Engineer: A tyrosine on one of the target's helices marks this site, with a valine, threonines and several strands nearby. The target is sulfurtransferase complex subunit TusB from Moritella, and the design is an 81-residue minibinder.

Target sequence: MLHIIKSSPFSKNTFIDSLAYLNDGDAVIFIQDAVVITASQHKYAKILQDLTSQISIYTLSEDLKARGLKCILGKQVSYSEFVNLTTVHLQTQTWN

Starting binder: SNPADDIAVSDAIETVFIVAELYKEFLAVAGGDVKEVEKTKKTIKSLIKIAENLYNKVKGSASKELLAELKAAIDDLKKLL

Modelled complex:
């Protein structure tokens, strides 16, 4: 399953809530304000690092660039690569 | 209707819908990147083909209401291309 996280963990708990629904082999992509999770050290950084051993973690390059952020965890993907992930996983869950 | 096929169609509706919304945002932010726009269009066409194949695979077993929603979502995404 592809999980799409759209909100910052500093504004909403949606990323924290998603943790209970992640299974081995799932993928997570951070988009919009959520890209900050992959770009800064914060209280959730260890949780994110531990997840990279179990699941594929992606962050949207265009949203990082728009916010002046650099990815420090996970794999940067373009819009076209993001849409390609949706074609591989026709099972998606959006977390606002 | 078959519950597994209804779930697959419902998931495809959501996926097609979110790709349409994000594509509109992408064009507003990055429409000047012609090469990335063309790559994104090609990948969206691939998503549409997969969603149409799902529609044809389950049209005898999925809910007719969900199938109509999927077709409408696909048609709306096509209009953006």

Analyst: Every structure and binding effect here is a prediction, and none is measured. Each step is compared with the parent, meaning the best design so far.

Engineer: The first step changes binder Ser10 to Glu and Leu22 to Phe on helix 1, and Ile50 to Asn on helix 2. Ser10 has no steady partner, Leu22 rests against target Ile31 and Phe82, and Ile50 against Thr87 and Leu90. What happens?

Analyst: The set is predicted to be deleterious, and the binder has no reliable placement. A phenyl ring may crowd the space that leucine fills, but the three effects cannot be separated.

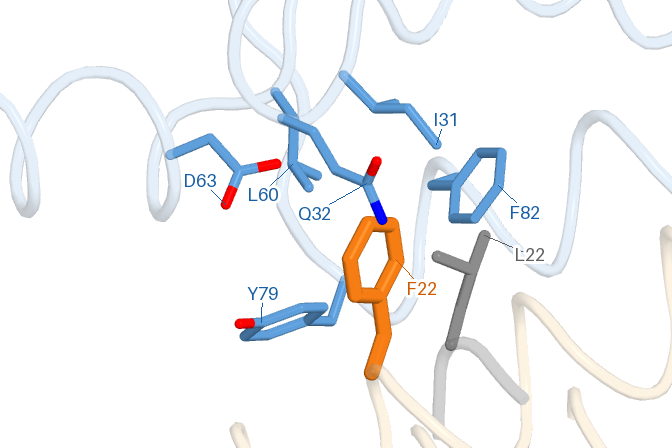
Binder Leu22 to Phe, with the old side chain gray, the new one orange, and target residues including Ile31, Tyr79 and Phe82 blue. Here and below, any dashes link polar atoms that lie close in one sampled model; only those that persist from model to model count as bonds in the text.

Engineer: What about Glu25 to Arg with Glu36 to Gln? Binder Glu25 hydrogen-bonds to target Gln32. Glu36 bonds to target Ser78 and Ser80, close to the like charge of Glu62.

Analyst: That pair is expected to hurt, and the bound arrangement is uncertain. Disturbing those hydrogen bonds may cost more than easing the repulsion returns.

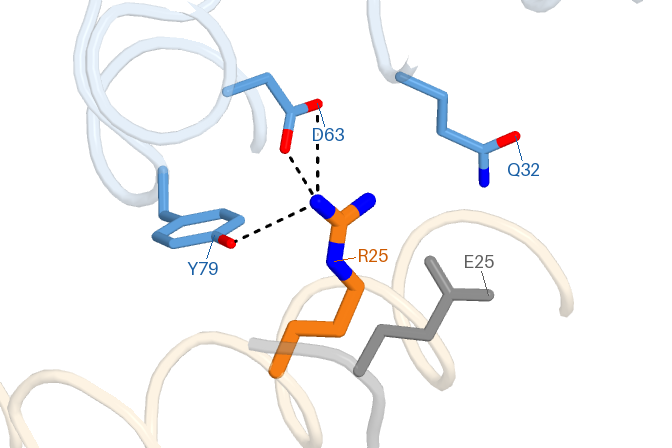
Binder Glu25 to Arg, near target Gln32, Asp63 and Tyr79.

Engineer: And Glu36 to Arg alone, beside the same serines and target Glu62?

Analyst: It is predicted to diminish binding. No dependable complex emerges, so there is no evidence of a salt bridge. Perhaps the serines prefer a hydrogen-bond acceptor, and arginine's side chain only donates.

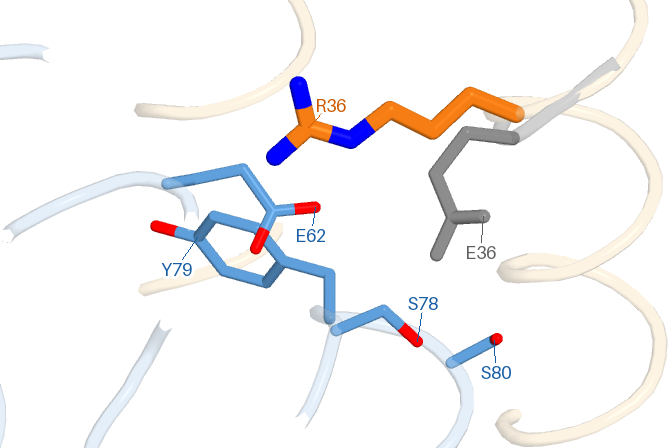
Binder Glu36 to Arg, laid onto the parent's pose near target Glu62, Ser78 and Ser80.

Engineer: How does Glu25 to Gln fare, changing only the binder's partner for target Gln32?

Analyst: The variant is less likely to bind, by the model, and its position is unresolved. Glutamine keeps the size and can still hydrogen-bond, so the charge may matter, though the contacts do not show why.

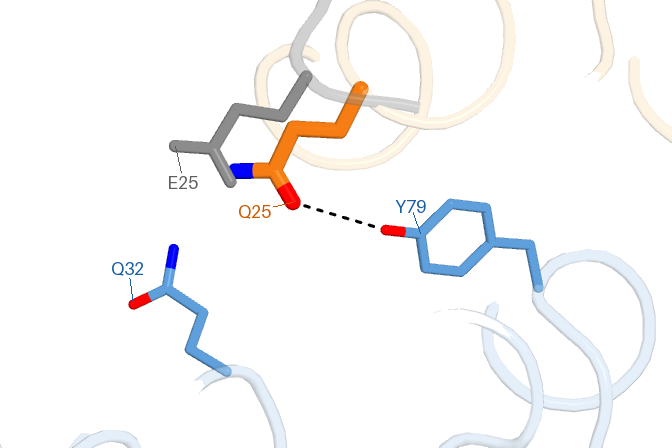
Binder Glu25 to Gln, beside target Gln32 and Tyr79.

Engineer: Next come Asp11 to Glu, Phe26 to Met and Thr40 to Lys. Binder Asp11 meets target Gln91, Phe26 leans on Tyr79, and Thr40 grazes Tyr79 and Ser80.

Analyst: This combination is inferior by the score, so the starting design remains the parent. Its docking is unclear. Losing a ring beside target Tyr79, or squeezing in a long lysine there, could be responsible.

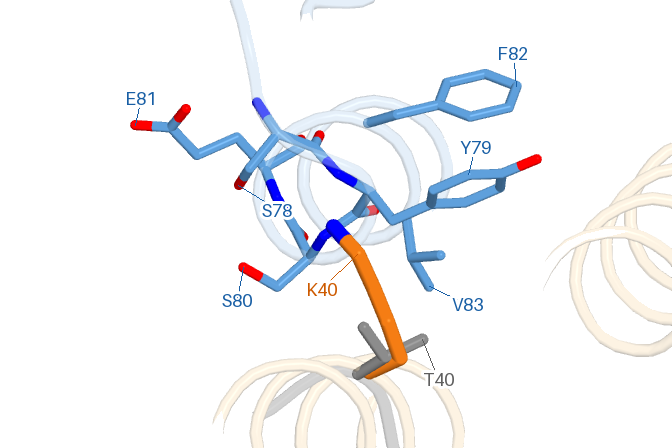
Binder Thr40 to Lys, overlaid on the parent's pose near target Tyr79, Ser80 and Val83.

Engineer: What follows from Phe26 to His with Ala51 to Tyr? Binder Phe26 contacts target Tyr79, while Ala51, on helix 2, has no lasting contact.

Analyst: The pair is predicted to be beneficial, and the variant becomes the parent. His26 stays against target Tyr79, and Tyr51 just brushes Thr92. Elsewhere, binder Glu14 gains contact with target Thr94 and a hydrogen bond to Asn96, and binder Ile18 reaches Phe82. Some contacts go, including the bond from binder Glu36 to target Ser78. The binder may be settling differently, but neither substitution can take sole credit.

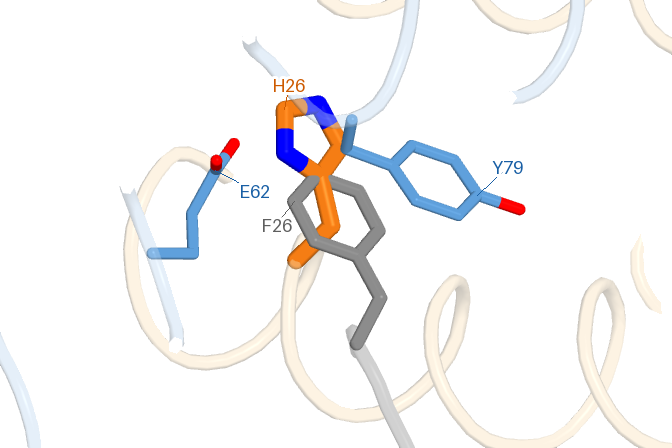
Binder Phe26 to His, beside target Glu62 and Tyr79.

Engineer: Now Tyr23 to Met, on helix 1. Binder Tyr23 lies against target Tyr79 and shares a hydrogen bond with it that involves the backbone.

Analyst: That is predicted to be strongly deleterious, leaving no trustworthy binding arrangement. As a lone substitution, it shows that the position matters. Methionine has neither the ring nor the hydroxyl, and probably cannot reproduce the fit between the two tyrosines.

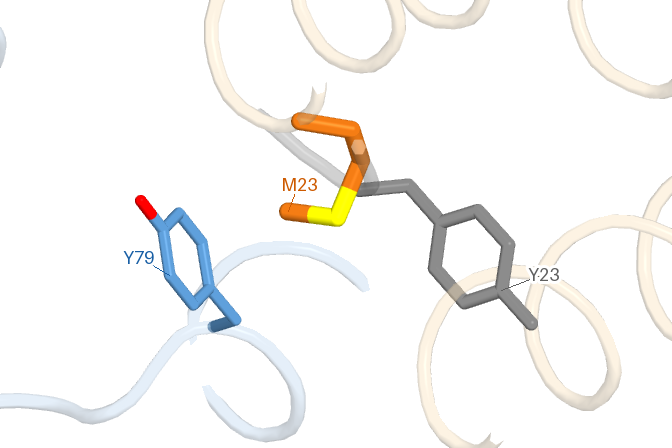
Binder Tyr23 to Met, next to target Tyr79.

Engineer: What of Ile50 to His? In this parent, binder Ile50 touches target Thr87.

Analyst: It is predicted to be neutral and is not carried forward. Histidine keeps the Thr87 contact, while binder Leu47 loses target Thr86. Position 50 does not seem to require an aliphatic side chain.

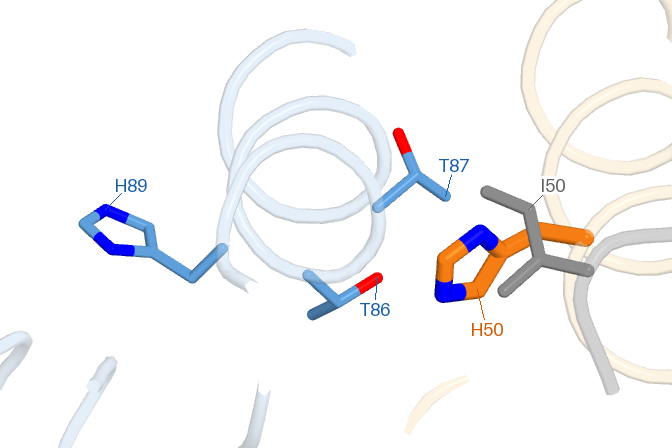
Binder Ile50 to His, near target Thr86, Thr87 and His89.

Engineer: Then Leu22 to Ile, His26 to Leu and Thr40 to Ser. All three binder residues touch target Tyr79, and Leu22 also meets Phe82.

Analyst: Together they are expected to hurt badly, and the model cannot place the binder with confidence. Moving a branch, removing a ring and dropping a methyl group all at once plausibly spoils the cradle around Tyr79.

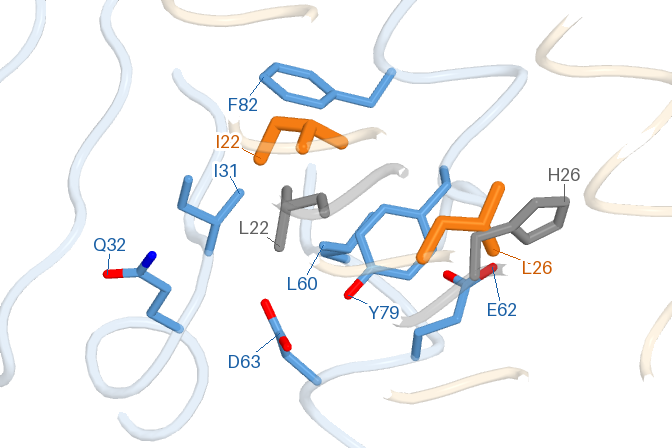
Binder Leu22 to Ile and His26 to Leu, near target Ile31, Tyr79 and Phe82.

Engineer: How about Glu14 to Gln, Thr43 to Phe and Ile44 to Tyr? Binder Glu14 engages target Thr94 and Asn96. On helix 2, Thr43 sits against target Val83 and Asn84, and Ile44 against Tyr79 and Val83.

Analyst: By the model, this variant is far less likely to bind. Its contacts cannot be read reliably. Two aromatic rings may be too bulky around Val83, though the lost charge at 14 could also contribute.

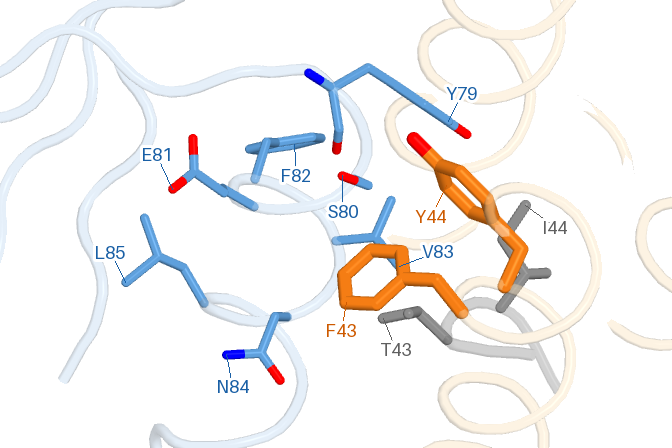
Binder Thr43 to Phe and Ile44 to Tyr, superimposed on the parent's pose near target Tyr79, Val83 and Asn84.

Engineer: Another step takes Glu14 to Thr, Thr43 to His and Tyr51 to Ser. The first two have the partners just described, and binder Tyr51 lightly touches target Thr92.

Analyst: It is far inferior by the score, with no settled complex. Threonine may be too short to reach target Asn96, and the step also removes the tyrosine that comes with the earlier gain. Histidine at 43 may share the blame.

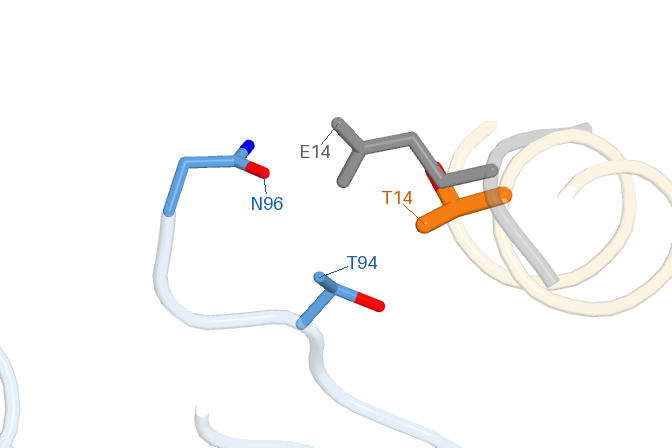
Binder Glu14 to Thr, laid onto the parent's pose beside target Thr94 and Asn96.

Engineer: And Glu14 to Gln with Tyr23 to Glu and Leu47 to Gln? Binder Glu14 meets target Thr94 and Asn96, Tyr23 meets Tyr79, and Leu47 covers Val83, Thr86 and Thr87.

Analyst: These are predicted to diminish binding sharply, and no clear docking remains. Polar side chains probably make poor replacements against a ring and a methyl-rich patch. The result fits the sensitivity of Tyr23 without isolating it.

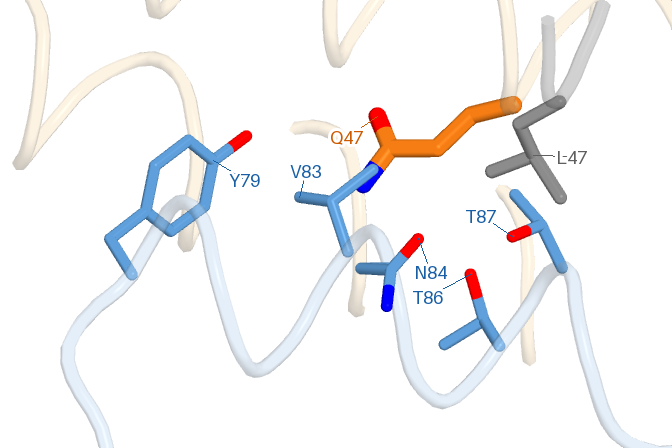
Binder Leu47 to Gln, overlaid on the parent's pose near target Val83, Thr86 and Thr87.

Engineer: What if Tyr23 goes to Met, Ile44 to Ala and Leu47 to Phe? Between them, those binder residues contact target Tyr79, Val83, Thr86 and Thr87.

Analyst: The predicted effect is strongly deleterious, and the binder's placement is doubtful. Met23 alone carries a large penalty, so this says little about a possible cavity at 44 or crowding at 47.

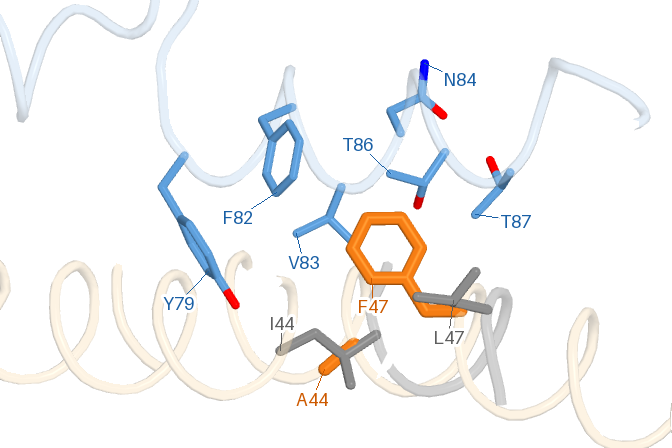
Binder Leu47 to Phe and Ile44 to Ala, set onto the parent's pose near target Tyr79, Val83 and Thr87.

Engineer: Next are Thr43 to Leu, Ser46 to Ile and Ile50 to Asn, all on helix 2. Binder Thr43 contacts target Val83 and Asn84, Ser46 skims Thr87, and Ile50 rests on it.

Analyst: This set is predicted to boost binding greatly, and all three enter the parent. Leu43 spans target Ser80, Val83 and Asn84, Ile46 sits against Thr87, and Asn50 only grazes it. Binder Val19 loses target Val83, and binder Ile44 loses Tyr79. Better nonpolar coverage of the target helix is a likely reason for the gain, though no substitution is isolated.

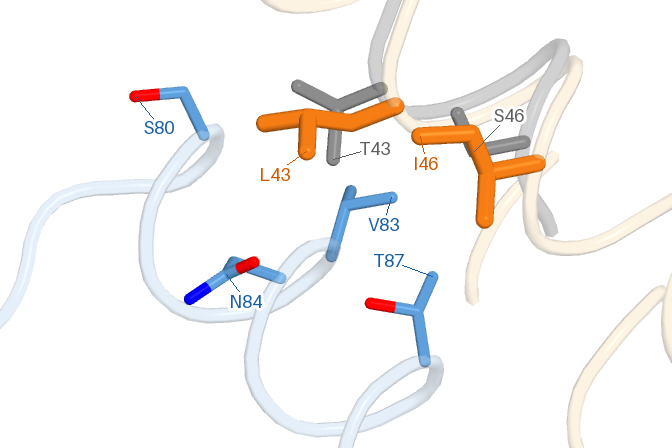
Binder Thr43 to Leu and Ser46 to Ile, with target Ser80, Val83, Asn84 and Thr87.

Engineer: What about Leu22 to His and Glu36 to His? Binder Leu22 now lies against target Tyr79 and Phe82, and Glu36 hydrogen-bonds to Ser80.

Analyst: The pair is expected to hurt, so the parent stands. His22 touches target Gln32 and Tyr79 and bonds to Asp63, but leaves Phe82. His36 hardly reaches Ser80. Other losses include binder Ile18 against target Thr94 and the bond from binder Glu21 to Gln32. The new hydrogen bond apparently does not repay these.

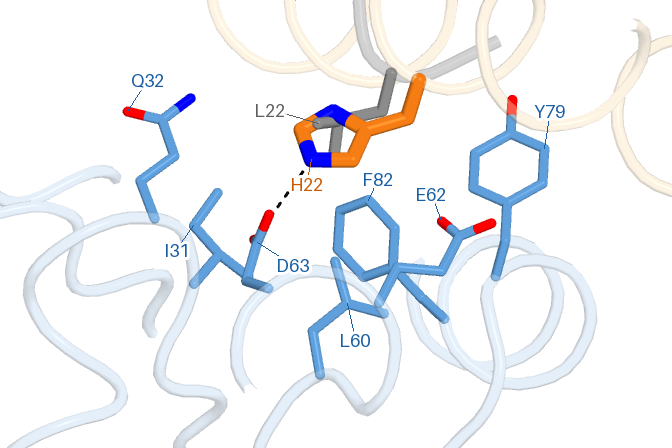
Binder Leu22 to His, near target Gln32, Asp63, Tyr79 and Phe82.

Engineer: And His26 to Phe alone? Binder His26 contacts target Tyr79.

Analyst: That is expected to help, and it is kept. Phe26 also lies against Tyr79, while binder Ile18 gains target Ile4 and binder Lys39 loses Ser80. The less polar ring probably suits the tyrosine better. This hints that Tyr51 drives the earlier paired gain, although the surrounding sequence differs.

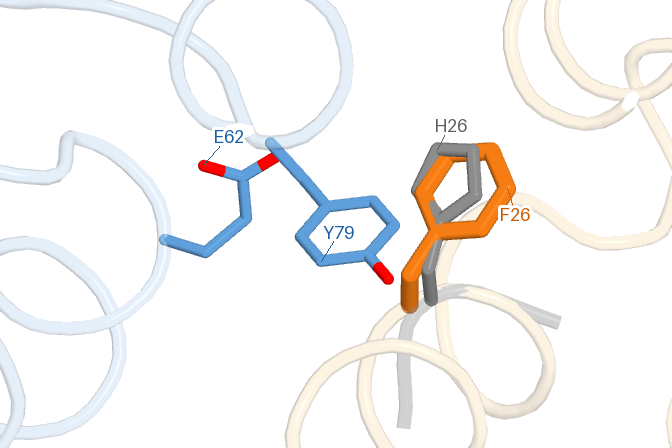
Binder His26 to Phe, beside target Glu62 and Tyr79.

Engineer: Which design is best overall?

Analyst: The one from that last step: SNPADDIAVSDAIETVFIVAELYKEFLAVAGGDVKEVEKTKKLIKILIKNYENLYNKVKGSASKELLAELKAAIDDLKKLL

It differs from the start by Thr43 to Leu, Ser46 to Ile, Ile50 to Asn and Ala51 to Tyr. It is far superior by the score, and its interface is confidently predicted.

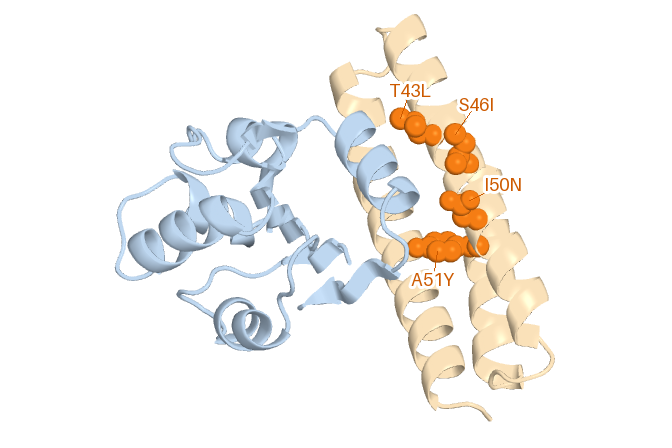
The final complex, with the target pale blue, the binder pale orange, and side chains that differ from the start as orange spheres.

Engineer: So what does this target want from a binder?

Analyst: The predictions favor enclosing target Tyr79 with binder Leu22, Tyr23, Phe26 and Thr40, and single substitutions support tyrosine at 23 and phenylalanine at 26. Along target Val83 to Thr87, they favor leucine or isoleucine at binder positions 43, 44, 46 and 47, though that evidence comes from grouped changes. Position 50 appears to tolerate polar residues.

On the target's strands, the modelled interface uses binder Ile18 against Ile4 and Thr94, Glu14 against Thr94, and Thr15 bonded to Thr92. Binder Glu21 and Glu36 supply hydrogen bonds to target Gln32 and Ser80, respectively.

The predictions disfavor glutamine at 25 and arginine at 36 in the starting design, so a nearby like charge is not reason enough to replace a glutamate. More tentatively, they disfavor replacing Leu22 or Glu14, or putting bulky rings against target Val83.